The binder, a nanobody, covered a surface of helices, strands and loops on peptidyl-tRNA hydrolase from Bacteroidota.

Target sequence: MANNEPKQVLVWRADLRNSNGQKVRTGKIAAQLAHASLGAILNYNLCDYTKLPTPVRQWLEGRFTKICVSVDSEHELLEIYNKAIQTGINVKLIKDAGLTEFNGVPTLTCLCLGPDYPSVIDPITSHLRLL

Starting nanobody: DVQLVESGGGLVHPGGSLRLSCAASGRTFRINSMGWFRQAPGKDREFVAAIDLDVDVAYYADSVQGRFTISRDNDKNSVYLQMNSLKPEDTAVYYCAARGGGIGAFKLEYIDYWGRGTQVTVSS

In silico complex, binder last:
Amino acid sequence: MANNEPKQVLVWRADLRNSNGQKVRTGKIAAQLAHASLGAILNYNLCDYTKLPTPVRQWLEGRFTKICVSVDSEHELLEIYNKAIQTGINVKLIKDAGLTEFNGVPTLTCLCLGPDYPSVIDPITSHLRLL
Amino acid sequence: DVQLVESGGGLVHPGGSLRLSCAASGRTFRINSMGWFRQAPGKDREFVAAIDLDVDVAYYADSVQGRFTISRDNDKNSVYLQMNSLKPEDTAVYYCAARGGGIGAFKLEYIDYWGRGTQVTVSS
């Protein structure tokens, strides 16, 4: 049972459309979420392993568990971001330059929370739809 | 490594305004967030405001929301705190703070770089 297993939760903006009014390509979504996941762990000084929080170290030594969920607006994404900041949860927000998909307009696309225990992250994200 | 220098503090009457500046120098590519804490006499240092430098998103303590605005120069490693509608309770030493690598939130225990502080006094 993975109830206490640390996880990352990735939040995608499902409202996003490309310059043709179509859903963002799956490959773009995957790359953005990968960027968020990597960026979140890189918030930590990985060269000083002994100072990593316990759930971060456990995640790095484990299966790299990730849950992907969605929101339907920039506002909802920023609400998640602000709550993580206010409660001390590690978070990485991603802004895409917009050059290939968003008409050159810089666009907030996704974020990653954690890694942290479900008891810490779930209050922020458990109501969100799976991606 | 990274140095933070504050300016703009001073004495002001209640209801007045001040603008604080913080300039970062040195290995500034290591900074992901900048912001402000304050410490009144006899109290713990507390969060005021911060801005995520990668995405330019700001966030504030409840006690200053709507009165204070944090901003940055696009081309410089400087952040500003515009403080409006100042109250005697805002009297404190204001410290510029920055996070580099390390743990997530813009909280006291996770700040990597501190300025020397600038005094703000709000008095009749």
């Amino acid at each position: 049972m993975a109830n206490n297993e640390p996880k990352q939760v990735l939040v995608w903006r499902a409202d996003l459309r490309n310059s043709n009014g179509q859903k963002v390509r799956t490959g773009k979504i995957a790359a953005q979420l990968a960027h968020a996941s990597l960026g979140a762990i890189l918030n930590y000084n990985l060269c000083d392993y002994t100072k990593l929080p316990t759930p971060v170290r456990q995640w790095l030594e484990g299966r790299f568990t990730k849950i992907c969920v969605s929101v339907d607006s920039e506002h909802e994404l920023l609400e998640i971001y602000n709550k993580a900041i206010q409660t001390g949860i590690n978070v990485k927000l991603i802004k895409d330059a917009g050059l290939t998909e968003f008409n050159g307009v810089p666009t907030l696309t996704c974020l990653c929370l954690g890694p942290d225990y479900p008891s810490v992250i779930d209050p922020i994200t458990s109501h969100l739809r799976l991606l | 490594d990274v140095q933070l220098v504050e300016s703009g503090g001073g004495l002001v009457h209640p209801g007045g305004s001040l603008r604080l500046s913080c300039a970062a120098s040195g290995r500034t590519f290591r900074i992901n967030s900048m912001g402000w804490f304050r410490q009144a006499p006899g109290k713990d240092r507390e969060f005021v405001a911060a801005i995520d430098l990668d995405v330019d998103v700001a966030y504030y303590a409840d006690s200053v929301q709507g009165r204070f605005t944090i901003s940055r120069d696009n081309d410089k490693n400087s952040v500003y705190l515009q403080m409006n509608s100042l109250k005697p309770e805002d009297t404190a030493v204001y410290y510029c703070a920055a996070r580099g690598g390390g743990i997530g939130a813009f909280k006291l225990e996770y700040i990597d770089y501190w300025g020397r502080g600038t005094q703000v006094t709000v008095s009749s």

The structures were modeled rather than measured, so every effect on binding is a prediction. Numbering is sequential along each chain, not by an antibody scheme. Each variant was made from and compared with the template, the best design up to that point.

At the start, the binder's CDR2 lay against target Leu78, Tyr81, Ile85, Leu93, Lys95 and Leu108, with Asp54 forming a salt bridge to target Lys92. CDR3 reached target Asn43 and Gly88.

The first variant combined Val57 to Ile in CDR2 with Gly100 to Arg and Ile103 to Gln in CDR3. It came out ahead in the prediction and became the template. Ile57 kept valine's contact with target Tyr81 but lost Leu78, while Arg100 only brushed target Asn45. Where Ile103 had made little contact, glutamine lay along target Val91, Lys92 and Leu93 and hydrogen-bonded to the Leu93 backbone, a plausible source of the gain.

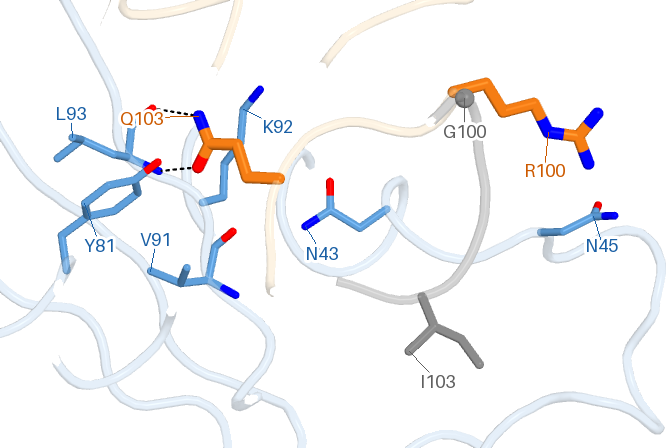
Ile103 to Gln and Gly100 to Arg near target Asn45, Val91, Lys92 and Leu93, with the old binder overlaid on the new pose (old side chains gray, new orange, target blue). Dashes in these pictures mark polar contacts in a single prediction; the text follows the consensus of the predictions, so the two can differ.

Gln103 to Ile, Gly104 to Ser and Ala105 to Gly, all in CDR3, were together predicted to be beneficial and were carried forward. Ile103 gave up glutamine's strand contacts for the hydrophobic surface of target Tyr81 and Ile85. Ser104 replaced glancing contacts with hydrogen bonds to target Asn90 and the Val91 backbone, so its hydroxyl may have helped anchor the loop. Gly105 lost alanine's faint contacts. Elsewhere, Arg99 bonded to the target's Asn43 backbone and Arg100 to its Asn45, while Asp52 lost a hydrogen bond to target Tyr81.

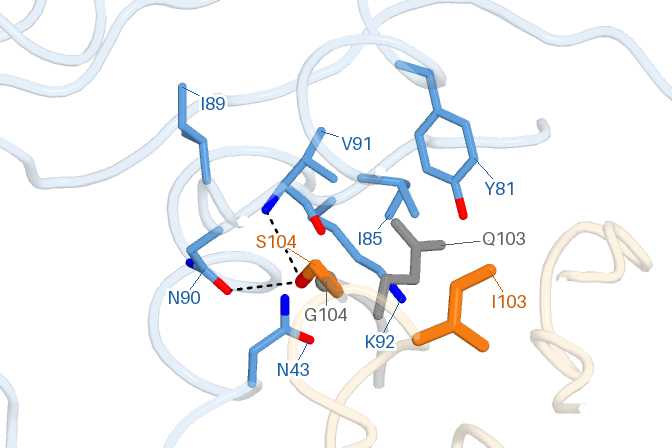
Gln103 to Ile and Gly104 to Ser near target Tyr81, Ile85, Asn90 and Val91.

Asp54 to Trp and Val55 to Phe in CDR2, with Ile103 to Phe in CDR3, gave a large predicted loss. No reliable pose emerged. Tryptophan could not reproduce the salt bridge to target Lys92, and three aromatic rings may have crowded the site.

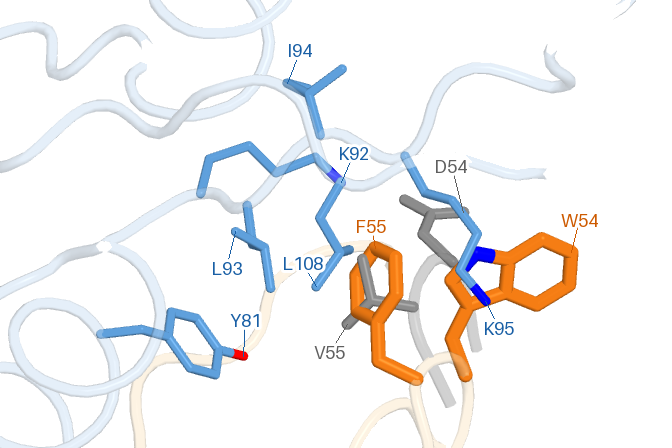
Val55 to Phe and Asp54 to Trp near target Lys92, Leu93 and Lys95.

Tyr59 to Asn in CDR2 and Gly105 to Val in CDR3 brought a predicted gain, making this the new template. The smaller Asn59 still rested on target Ile85. Val105 added nonpolar contact with target Asn43 and Tyr44 where glycine had none, and binder Tyr110 also settled against Tyr44. This packing may have outweighed the loss of Val55's contact with target Leu108 and Arg100's bond to target Asn45.

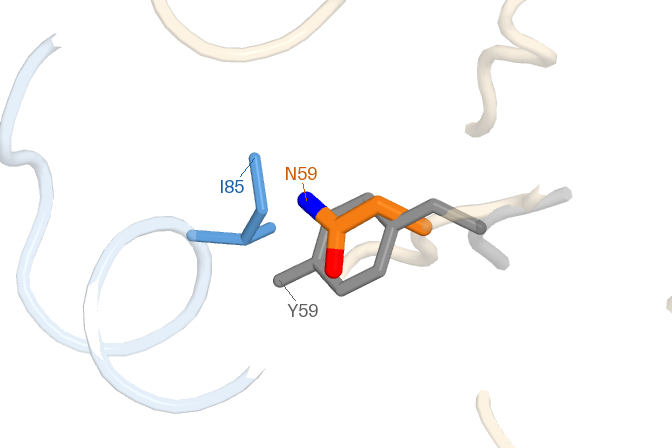
Tyr59 to Asn beside target Ile85.

With Ser33 to Thr in CDR1 and Gly102 to Thr and Ile103 to Gln in CDR3, the design came out far behind in the prediction. Its placement was too uncertain to read. In the template, Gly102's backbone had bonded to target Asn43 and Ile103 had covered target Ile85.

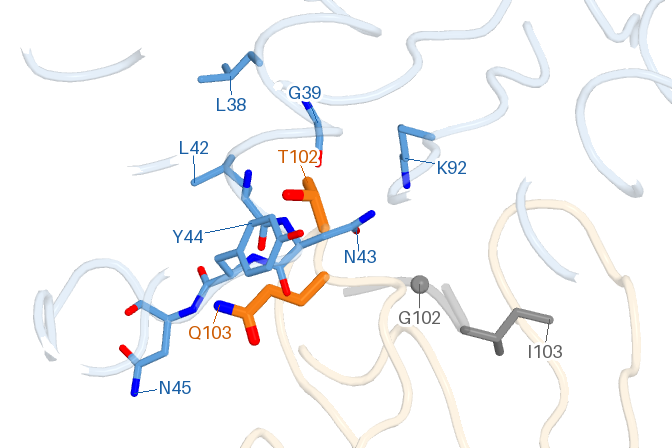
Ile103 to Gln and Gly102 to Thr, overlaid on the template's pose near target Leu42, Asn43 and Tyr44.

Ser33 to Thr and Ile103 to Gln alone were predicted to be deleterious. Position 33 stayed clear of the target, while Gln103 traded packing on target Ile85 for a hydrogen bond to Tyr81. Glutamine had been part of an earlier gain, so its value probably depended on the surrounding loop. The preceding variant, differing only by Thr102, had fallen further, which implicated that threonine.

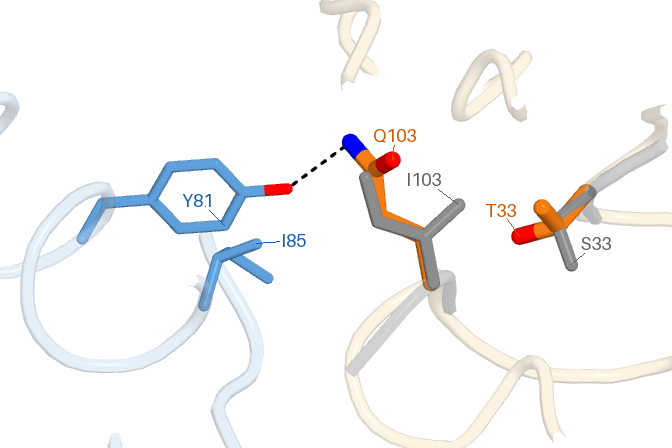
Ile103 to Gln and Ser33 to Thr, with target Tyr81 and Ile85.

Arg30 to Ser in CDR1, joined to Gly102 to Thr and Ile103 to Gln, produced a large predicted loss. The model found no dependable pose. Arg30 had made no lasting target contact, leaving the CDR3 pair as the likelier cause.

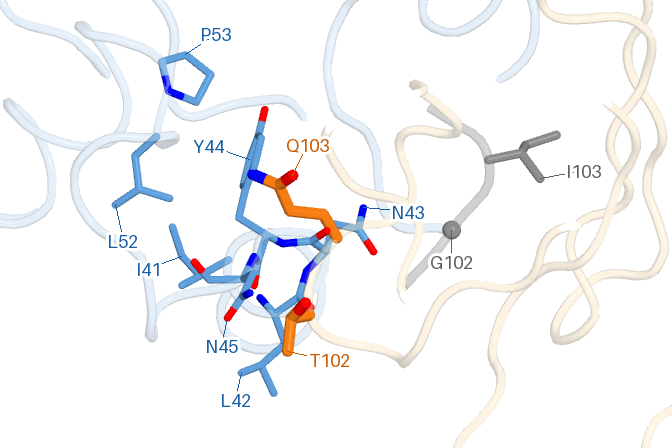
Ile103 to Gln and Gly102 to Thr, overlaid on the template's pose near target Asn43, Tyr44 and Asn45.

Ala58 to Thr in CDR2, with Gly102 to Thr and Ile111 to Tyr in CDR3, fell far behind in the prediction. Positions 58 and 111 remained out of contact. The binder shifted, and Thr102 left target Asn43 for Ile85 and the Val91 backbone. Despite new contacts elsewhere, Arg99 lost its bond to target Asn43, Ser104 its bond to Asn90, and Asn59 its packing on Ile85.

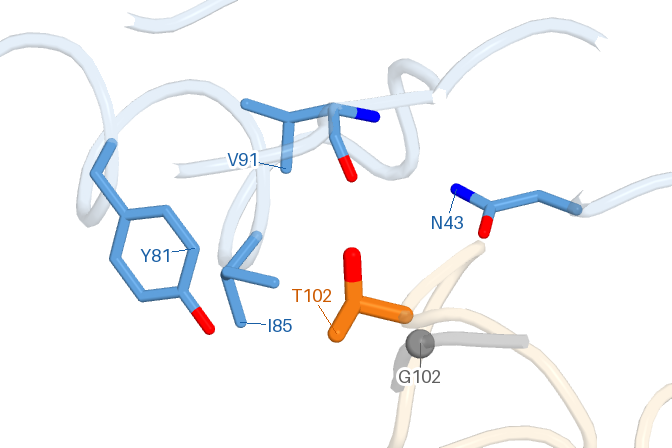
Gly102 to Thr near target Asn43, Ile85 and Val91.

Gly101 to Leu and Gly102 to Glu in CDR3 were predicted to be strongly deleterious. No trustworthy pose resulted. Both glycines had lain by target Asn43, where side chains may have crowded the loop or restricted its bend.

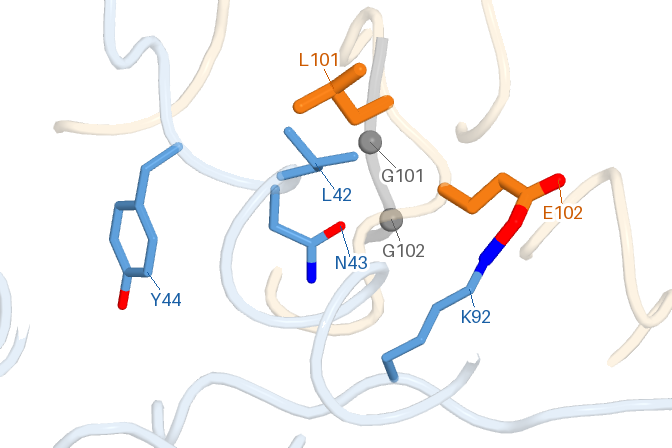
Gly102 to Glu and Gly101 to Leu near target Leu42 and Asn43.

Asp54 to Glu, Gly101 to Leu and Gly102 to Gln led to a large predicted loss. The pose was again unresolved. Glutamate preserved the charge facing target Lys92, so suspicion fell more on the missing glycines.

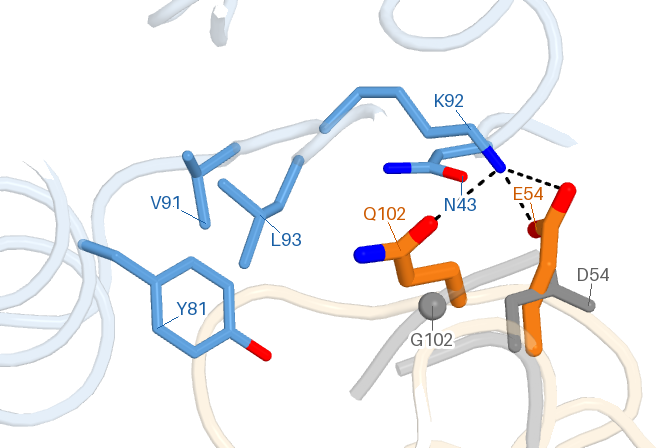
Gly102 to Gln and Asp54 to Glu near target Asn43 and Lys92.

Gly102 to Thr and Ile103 to Gln, with CDR1 unchanged, came out far behind in the prediction. In a shifted pose, Thr102 bonded to target Asn43 and touched Lys92, but Gln103 found no stable partner. Val105 and Tyr110 both came off target Tyr44, suggesting a poorly seated loop.

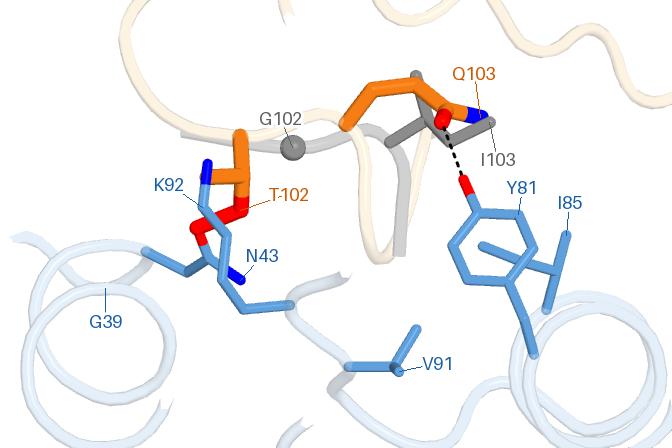
Gly102 to Thr and Ile103 to Gln near target Asn43, Ile85 and Lys92.

For Gly102 to Ala and Tyr110 to Leu, both in CDR3, the predicted loss was large. Alanine kept the backbone bond to target Asn43. Leucine, lacking tyrosine's ring and hydroxyl, lost the packing on target Tyr44 and Lys51 and the bond to the Lys51 backbone. That was the clearer damage, though alanine may have contributed.

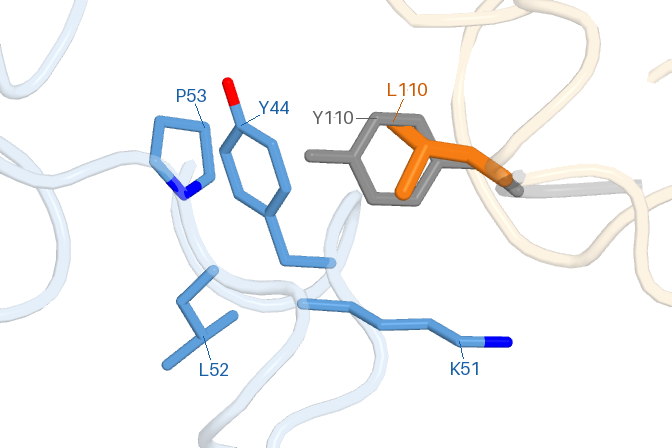
Tyr110 to Leu near target Tyr44 and Lys51.

Arg99 to Gln, Arg100 to Ser and Ser104 to Gly in CDR3 were predicted to be highly deleterious. Gln99 lacked arginine's bond to the target's Asn43 backbone, perhaps for want of reach, and Ser100 lost even Arg100's light contact. Gly104 surrendered the bonds to target Asn90 and Val91.

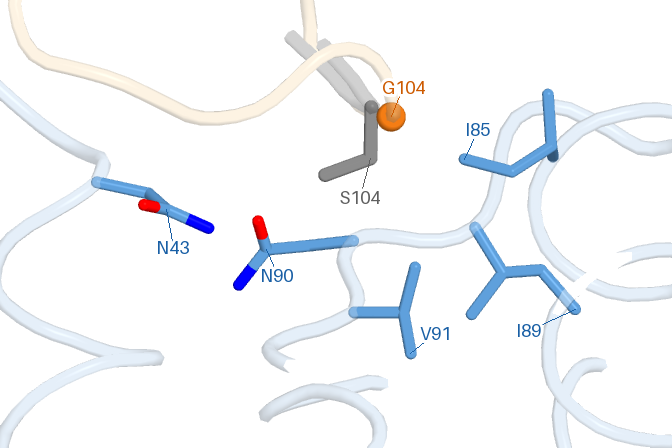
Ser104 to Gly near target Asn90 and Val91.

Pairing Gly102 to Thr with Ser104 to Gly also gave a large predicted loss. Thr102 kept the backbone bond to target Asn43 and added bonds to Asn43 and the Val91 backbone, while Gly104 merely grazed the target. Threonine's extra contacts apparently could not make up for the original pair.

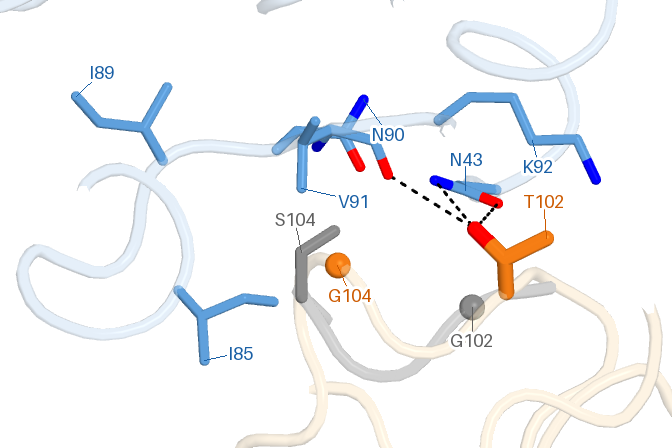
Ser104 to Gly and Gly102 to Thr near target Asn43, Asn90 and Val91.

Val55 to Gln in CDR2, with Ile103 to Val and Tyr110 to Asn, came out far behind in the prediction. The binder moved, and Gln55 exchanged packing on target Leu93 for contacts with His35, Lys92, Ile94 and Lys95. Meanwhile the shorter Val103 left target Ile85, Asn110 lost target Tyr44 and Lys51, and Gly102 released target Asn43. New polar contacts in CDR2 seemed a poor trade for CDR3's grip.

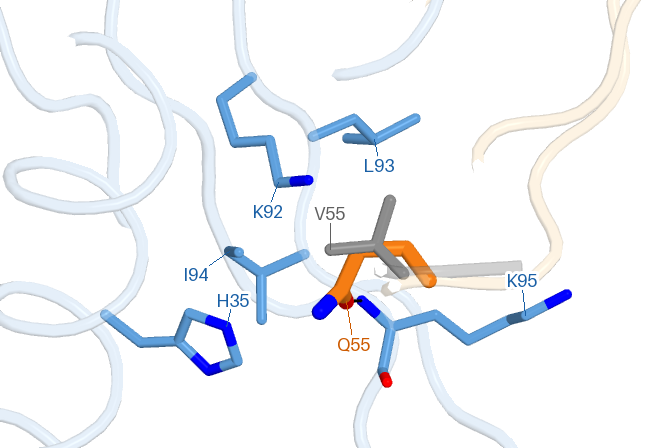
Val55 to Gln near target His35, Lys92, Ile94 and Lys95, with the old binder overlaid on the new pose.

Asp54 to Ser, with Gly101 to Leu and Glu109 to Thr in CDR3, was predicted to be strongly deleterious. No credible pose was found. Serine removed the charge paired with target Lys92, and leucine may again have hindered the loop; Glu109 had only skimmed target Lys51.

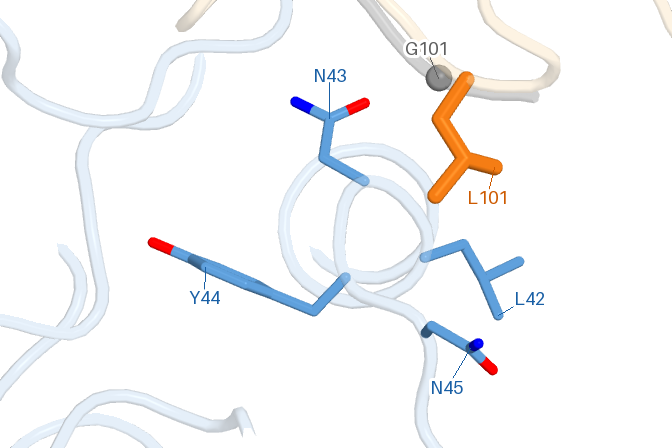
Gly101 to Leu near target Leu42 and Asn43.

Ser33 to Thr with Gly102 to Thr yielded a large predicted loss. Thr33 made no steady contact. Thr102 stayed bonded to target Asn43 and reached Val91, but Ser104 slid from target Asn90 toward Ile85 and Ile89, and Tyr110 left target Tyr44. The added side chain seemed to displace its neighbors.

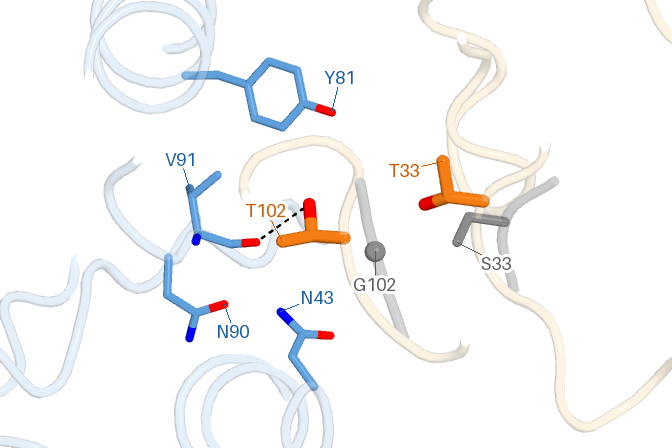
Gly102 to Thr and Ser33 to Thr, with target Asn43, Asn90 and Val91.

Val55 to Leu, Arg99 to Leu and Ser104 to Tyr came out far behind in the prediction. The pose could not be trusted. Leucine could not supply Arg99's bond to target Asn43, and tyrosine was probably too large for serine's place by target Asn90 and Val91.

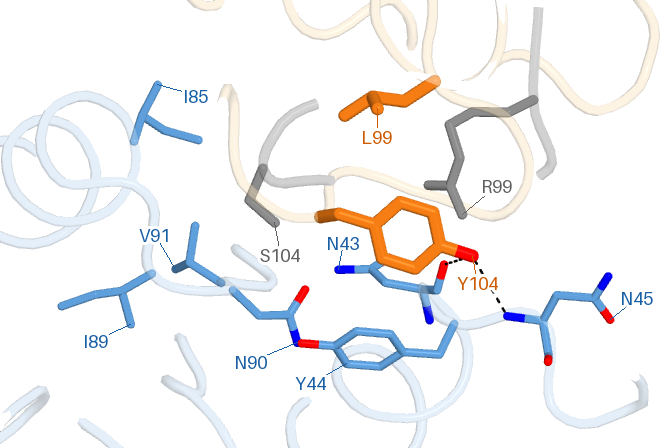
Ser104 to Tyr and Arg99 to Leu near target Asn43, Asn90 and Val91.

The best design was the fourth variant, which differed from the start by Ile57, Asn59, Arg100, Ser104 and Val105. It was far ahead of the start in the prediction, although its modeled interface was only moderately certain.

Final nanobody: DVQLVESGGGLVHPGGSLRLSCAASGRTFRINSMGWFRQAPGKDREFVAAIDLDVDIANYADSVQGRFTISRDNDKNSVYLQMNSLKPEDTAVYYCAARRGGISVFKLEYIDYWGRGTQVTVSS

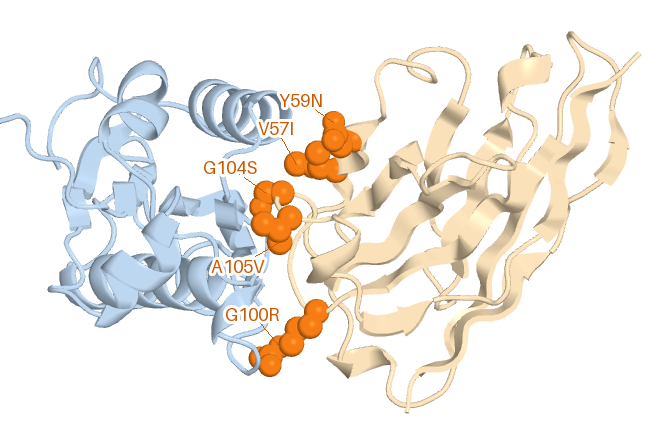
The final complex, with the target pale blue, the binder pale orange and side chains differing from the start as orange spheres.

Because replacements came in groups, preferences at single positions remained inferences. In CDR2, the predictions favored acidic Asp54 opposite target Lys92, with compact hydrophobic Val55 and Ile57 on target Leu93 and Tyr81. Asn59 sufficed beside target Ile85. In CDR3, they favored hydrophobic Ile103 on target Ile85, small polar Ser104 at target Asn90 and Val91, and Val105 and aromatic Tyr110 on target Tyr44, with Tyr110 also holding Lys51. Long, hydrogen-bonding Arg99 and the Gly102 backbone engaged target Asn43. The predictions disfavored replacing Gly101 or Gly102, even where contacts were added, as well as combinations that removed Arg99, Ser104 or Tyr110 or put several aromatic rings into the site.